A minibinder for a Gins51 C-terminal domain-containing protein

The target was the Gins51 C-terminal domain-containing protein from unclassified Cenarchaeum.

Target sequence: MGDITVNQLHGIVLRESESDAILEIDANTYQSISELLSRLRRQAFDGMENDLRDSLVNAMSDLSGMLLRMRLEKASKSANVDTNNLVDEERYILDAYEEQQERLALVAAATSKGKTQLLKYVSDRYRSRMITVRLLKDVDTLTGSDYESYGPFEAEDVATIPYVNARALMSQGSATRIRWTD

Starting binder sequence: SEEYKREFERIFATFAKLAYEAFKNDPDFKKAYREFERAMKEAKKGPLAAKLRIFGKFVMDVLEILLNN

Co-folded model of the target and the binder:
Amino acid sequence: MGDITVNQLHGIVLRESESDAILEIDANTYQSISELLSRLRRQAFDGMENDLRDSLVNAMSDLSGMLLRMRLEKASKSANVDTNNLVDEERYILDAYEEQQERLALVAAATSKGKTQLLKYVSDRYRSRMITVRLLKDVDTLTGSDYESYGPFEAEDVATIPYVNARALMSQGSATRIRWTD
Amino acid sequence: SEEYKREFERIFATFAKLAYEAFKNDPDFKKAYREFERAMKEAKKGPLAAKLRIFGKFVMDVLEILLNN
Repeated sequence: MGDITVNQLHGIVLRESESDAILEIDANTYQSISELLSRLRRQAFDGMENDLRDSLVNAMSDLSGMLLRMRLEKASKSANVDTNNLVDEERYILDAYEEQQERLALVAAATSKGKTQLLKYVSDRYRSRMITVRLLKDVDTLTGSDYESYGPFEAEDVATIPYVNARALMSQGSATRIRWTD
Repeated sequence: SEEYKREFERIFATFAKLAYEAFKNDPDFKKAYREFERAMKEAKKGPLAAKLRIFGKFVMDVLEILLNN
């Protein structure tokens, strides 16, 4: 239950912006920021003061996004930057970046060395994966590429369906991918 | 970077405008706003950190006024 104030969030972002190093922050900083934003949204104001409060919430939200991006850019740009100060949410993102680099290297090397069967295996595994999407529209029951029935769905439902079906829905503007289950 | 500077400037201008509309007749706000305008004019071509510092002080001043009404 970390308590962070507007002044403290601003101070963290300011110090991070002034340094080439990834500075130490509390392990639960992003959770504390989320709680701060919730508290600000719950405060009651009237008229122009309510609009001002909403603008403050938006500014603090954008500062938190800036903090995240600054720290990850430092982690990705410099071989000599110490990453011990990254927190779990940032490591979650960095791990995905590193996996992206490994997959890039795999496909590039397989292509260069004529490993056609390896490339086919990669493609087949990707196409057969179940992926999680958020529905943007109501969607009638569909038959998956695995011959199972999925749906019907309502807008804002979260569903795990075969990649081929999800791709079709996303191309129609009917779904968007959620990657937090991988 | 220039991307962060532009994003910050848009959000910042919106906050400052709304604060002015809400508190333009408050003596403490008038002082804070004048200092803020002067500092931002001087930092116009400066680094992002300078603008963050000025914005942070202004936000704290406005927040004090907002919470004490």

All structures and binding effects described here were computed rather than measured, and would need experiments to confirm them.

The first candidate carried L66->A, shortening a leucine in the binder's third helix that rested against target F45 and E49. The way I saw it, this was a predicted loss for binding. Alanine made no lasting contact, and binder A19, F23 and L63 lost contacts too, suggesting that the leucine helped seat a wider patch.

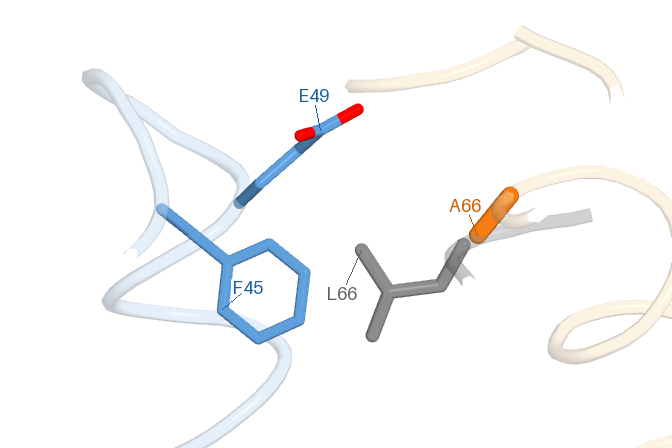
L66->A beside target F45 and E49, with the old side chain gray, the new one orange and target residues blue. Throughout, dashed lines are the polar contacts of just the one model drawn; the description keeps to bonds found in a majority of the models.

Next came V62->A, at a binder valine that only grazed target L52. Honestly, the mutant looked like a wash in the predictions. The faint contact disappeared, so the valine had probably contributed little in this design.

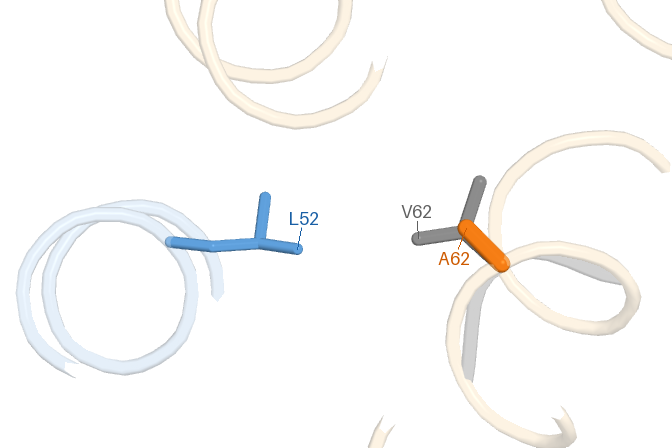
V62->A beside target L52.

In the binder's first helix, E7->A removed a glutamate that formed a salt bridge with target R69 but lay near the like charge of target D62. Introducing it brought a decline in predicted binding. Alanine merely brushed target M66, and binder F15 lost its packing against target S55. Giving up the salt bridge apparently outweighed any relief from repulsion.

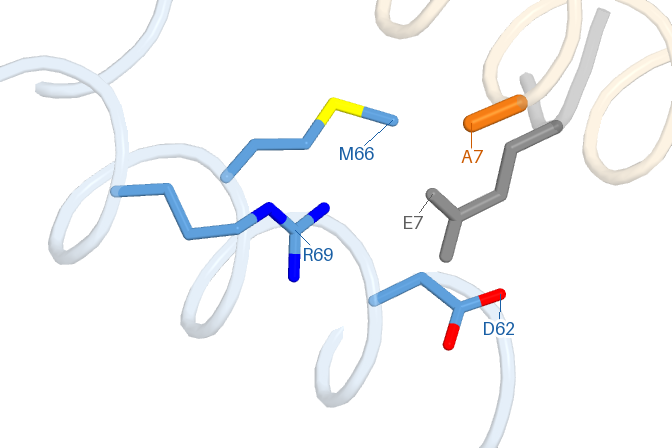
E7->A with target D62, M66 and R69.

R53->L replaced a third-helix arginine that lay against target L14 and formed a salt bridge with target E18. As I saw it, this was a large loss for predicted binding. Leucine only skimmed target H10 and L14. Shorter, branched and uncharged, it probably lacked both the reach to pack well and the attraction to the nearby glutamate.

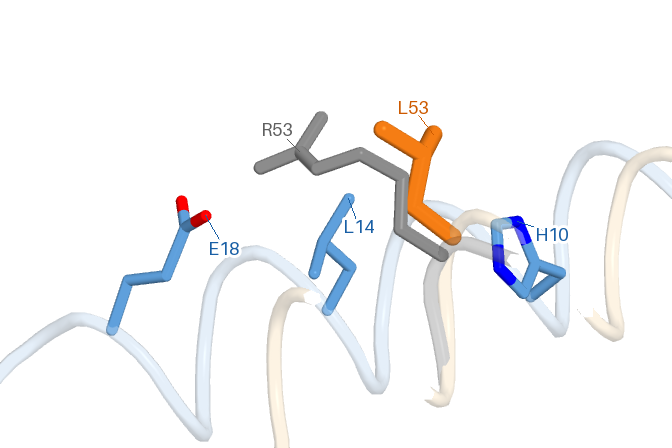
R53->L with target H10, L14 and E18.

Farther along that helix, M60->D exchanged a methionine nestled against target V6 and N7 for aspartate. The mutant looked like a step backward in modelled binding. Aspartate touched target T5 and N7 and hydrogen-bonded to the V6 backbone, but the binder shifted. Despite some new contacts elsewhere, its first helix lost interactions with target D62, R69 and E73. Accommodating a short, charged side chain may have pulled the binder out of register.

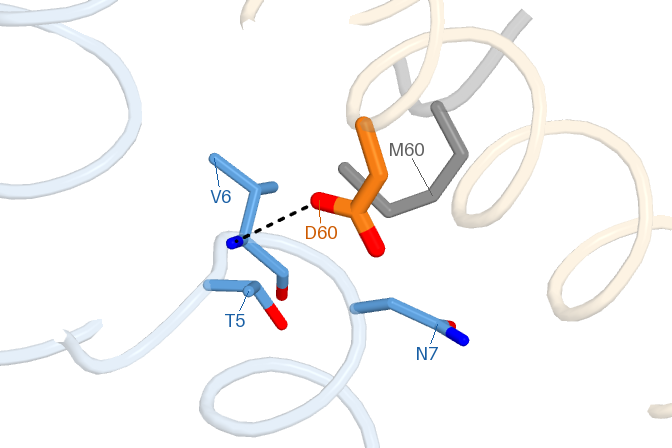
M60->D with target T5, V6 and N7.

The next candidate combined two third-helix mutations, A49->L and L66->F. The alanine had sat against target E18, and the leucine against target F45 and E49. Introducing both produced a steep decline in predicted binding. No reliable placement of the binder emerged, so contacts could not explain the result. Crowding was plausible, but neither mutation could be blamed alone.

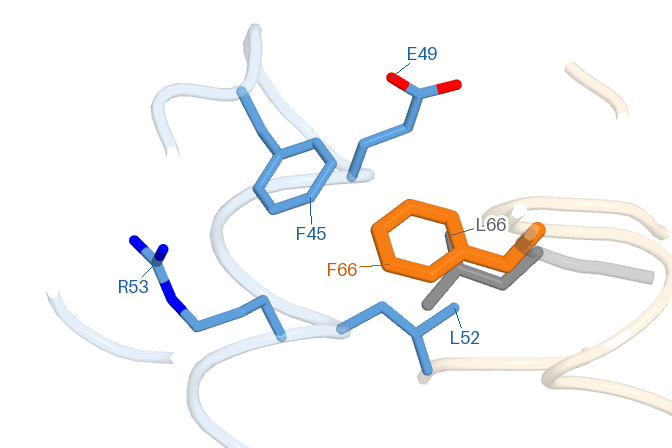
L66->F with target F45, E49, L52 and R53.

R53->K kept a positive charge where the binder's arginine had met target L14 and E18. To my eye, this was a non-event for predicted binding. Lysine still lay against target L14, although the salt bridge was gone and binder F15 lost its contacts with target S55. Set beside the leucine result, this suggested that a long, positive side chain mattered more than that particular bridge.

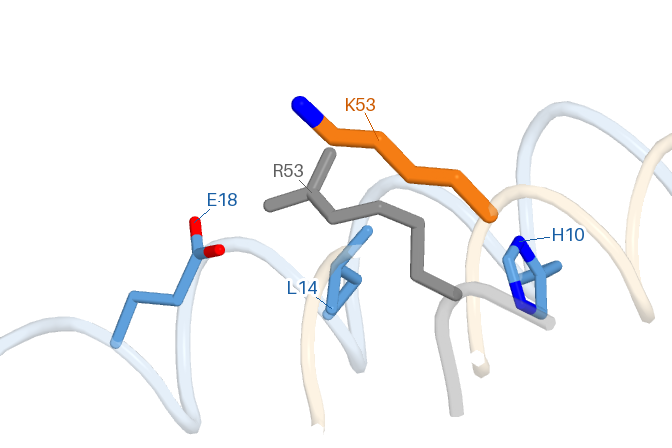
R53->K with target H10, L14 and E18.

L18->A, also made in the starting design, trimmed a first-helix leucine that contacted target D51 and L52. Honestly, the mutant looked like an improvement in predicted binding, and it became the best design so far. Alanine still touched target L52, while binder A22 gained packing against target M48 and binder V62 against target L52. Removing bulk beside the target's aspartate may have let the helices settle closer.

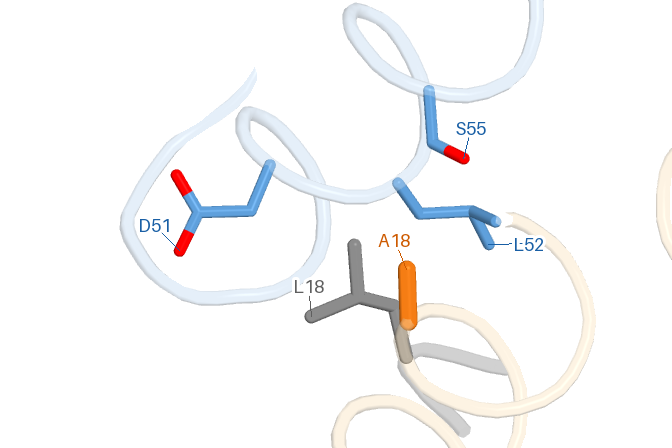
L18->A with target D51, L52 and S55.

On that background, L67->D replaced a leucine near the binder's C-terminus that lightly touched target Q43 and F45. Introducing it improved predicted binding, and it too was carried forward. Aspartate had no lasting target contact, but binder L63 now reached target L56. The benefit was probably indirect, perhaps from removing a hydrophobic side chain that had little to bury itself against.

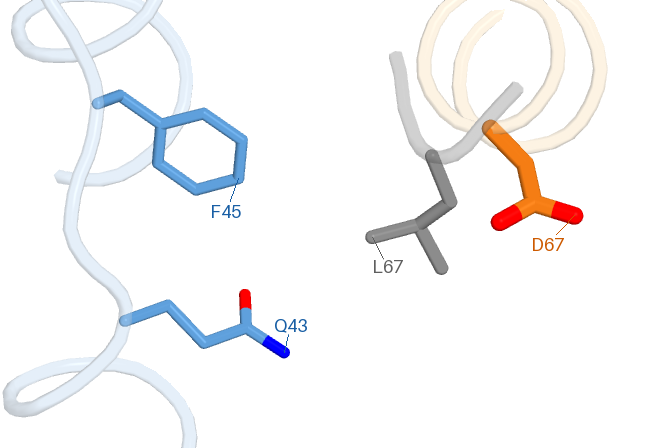
L67->D with target Q43 and F45.

T14->D and D67->A were then tried together. The first-helix threonine had grazed target S55, while the aspartate had no regular partner on the target. The way I saw it, the pair was a non-event for predicted binding, and it was not kept. Contacts at both positions stayed much the same, though binder F8 gained packing against target M66.

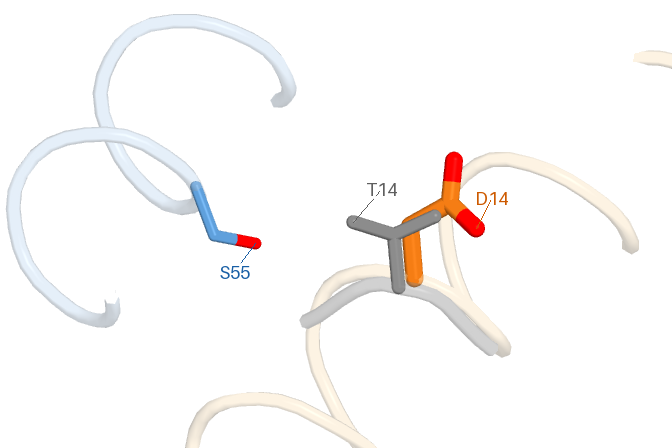
T14->D from the paired mutations, beside target S55.

T14->D was also tried alone, replacing the same threonine at the edge of target S55. This mutant looked like a wash in the predictions, even though binder D14 and F15 gained backbone hydrogen bonds to target S55. Since the outcome was similar with either aspartate or alanine at binder position 67, the earlier gain there probably owed more to losing leucine than to adding charge.

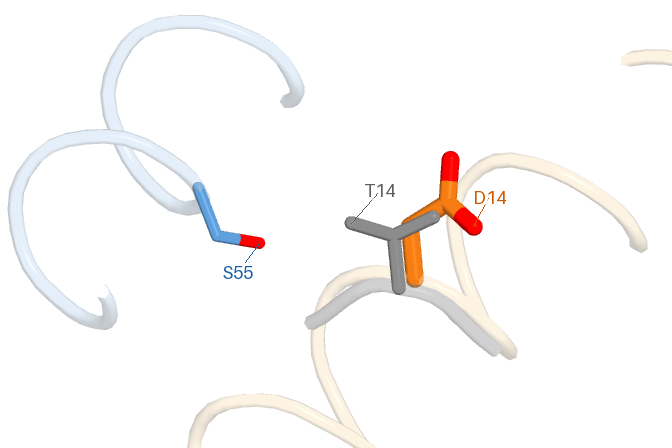
T14->D alone, beside target S55.

Y4->F removed the hydroxyl from a first-helix tyrosine that lay against target M66, R69, M70 and E73 and hydrogen-bonded to E73. Introducing it gave no real shift in predicted binding, so tyrosine stayed. Phenylalanine kept all those partners except E73, while binder F8 and L52 picked up contacts. The ring's packing seemed to matter more than the hydrogen bond.

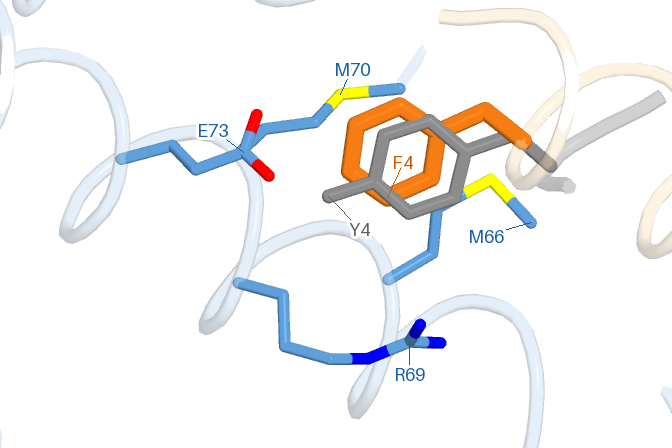
Y4->F with target M66, R69, M70 and E73.

G56->S added a side chain to a third-helix glycine that just brushed target H10. As I read it, this was a large loss for predicted binding. Serine hydrogen-bonded to target N7, and both it and binder L52 rested against target H10, so the contacts alone did not explain the loss. Possibly the helix needed to approach more closely here than serine comfortably allowed.

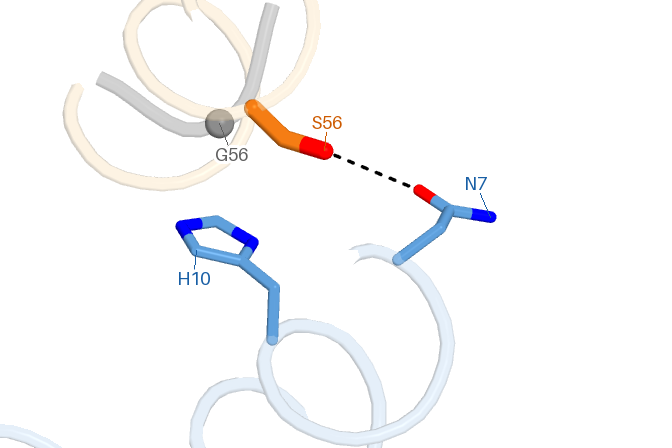
G56->S with target N7 and H10.

A22->L enlarged a first-helix alanine that sat against target M48. Honestly, the mutant looked like a wash in modelled binding, and it was set aside. Leucine reached target M48, E49 and L52, but binder F23 lost the latter two and binder L63 lost target V6. The larger residue apparently took over its neighbor's contacts for no net benefit.

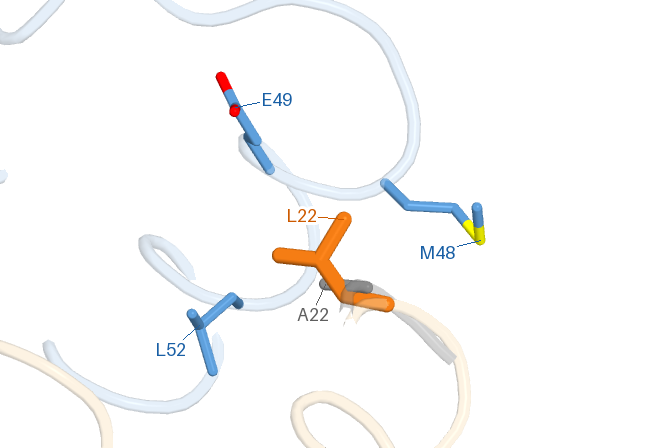
A22->L with target M48, E49 and L52.

L63->Y put an aromatic ring in place of a third-helix leucine touching target V6 and L56. Introducing it brought a decline in predicted binding. Tyrosine kept target L56, reached L40 and hydrogen-bonded to Q43, but gave up V6. The more compact leucine probably fitted this hydrophobic patch better.

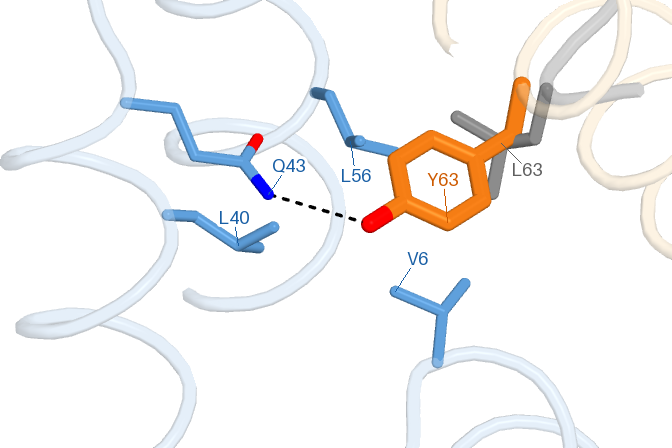
L63->Y with target V6, L40, Q43 and L56.

F8->L and F12->A together removed two rings from the binder's first helix. F8 had only skimmed target L63, and F12 had no lasting target contact. The way I saw it, the pair was a predicted gain for binding, and this became the best design so far. The new leucine grazed target L63 and M66, and the alanine stayed clear. Elsewhere, binder L48 gained packing against target S17, and binder L52 against target V13. Less bulk may have let the helices adjust, though neither mutation could be credited alone.

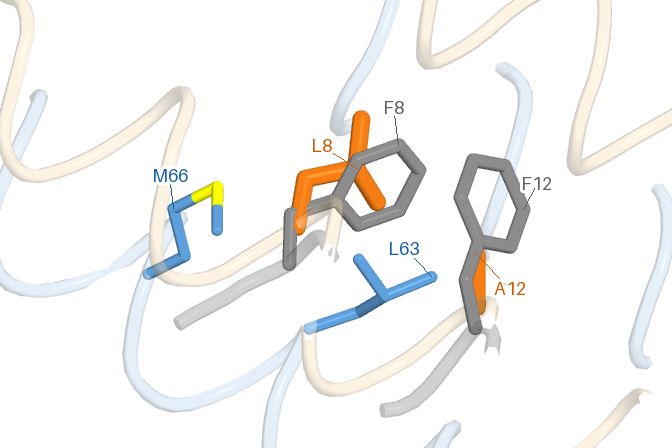
F8->L and F12->A with target L63 and M66.

E7->W replaced the binder glutamate that now rested against target M66 while keeping its salt bridge with target R69. The mutant looked like a wash in the predictions, and glutamate stayed. Tryptophan spread across target D62, G65 and M66, while binder E3 took up a salt bridge with target R69. These replacements probably explained why tryptophan was tolerated where alanine had not been.

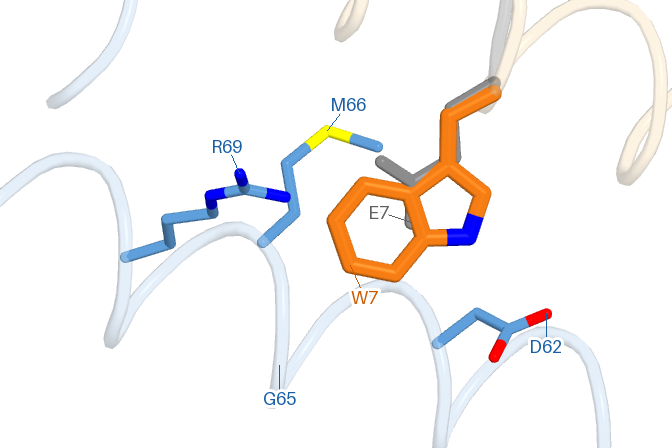
E7->W with target D62, G65, M66 and R69.

The best design overall carried F8->L, F12->A, L18->A and L67->D. Its interface was modelled with confidence, and its predicted binding was far better than the starting design's.

Final binder sequence: SEEYKRELERIAATFAKAAYEAFKNDPDFKKAYREFERAMKEAKKGPLAAKLRIFGKFVMDVLEILDNN

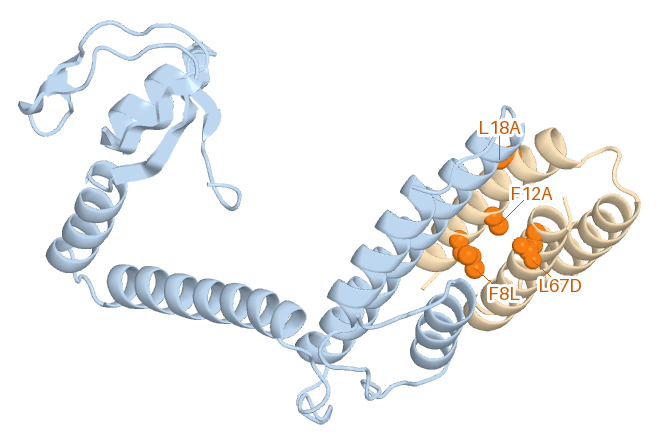
The whole final complex, with the target pale blue, the binder pale orange and side chains that differ from the start as orange spheres.

The predictions favored a binder that met this target with its first and third helices. In the first, they favored an aromatic ring at position 4 against target M66, R69 and M70, and at position 7 either a glutamate paired with target R69 or a tryptophan with compensating contacts. Binder I11, F15 and F23, never varied, supplied further packing along the target helix from E49 to D62. Alanine was preferred to leucine at 18, as was less bulk at 8 and 12 taken together.

In the third helix, the predictions favored a long, positive side chain at 53 near target L14 and E18, glycine at 56 beside target H10, and methionine at 60 against target N7. Leucine suited both 63, against target V6 and L56, and 66, against target F45 and E49. The binder choices they disfavored were alanine at 7 or 66, leucine at 53 or 67, serine at 56, aspartate at 60, tyrosine at 63, and enlarging 49 and 66 together. Overall, they favored a close fit over added hydrogen bonds.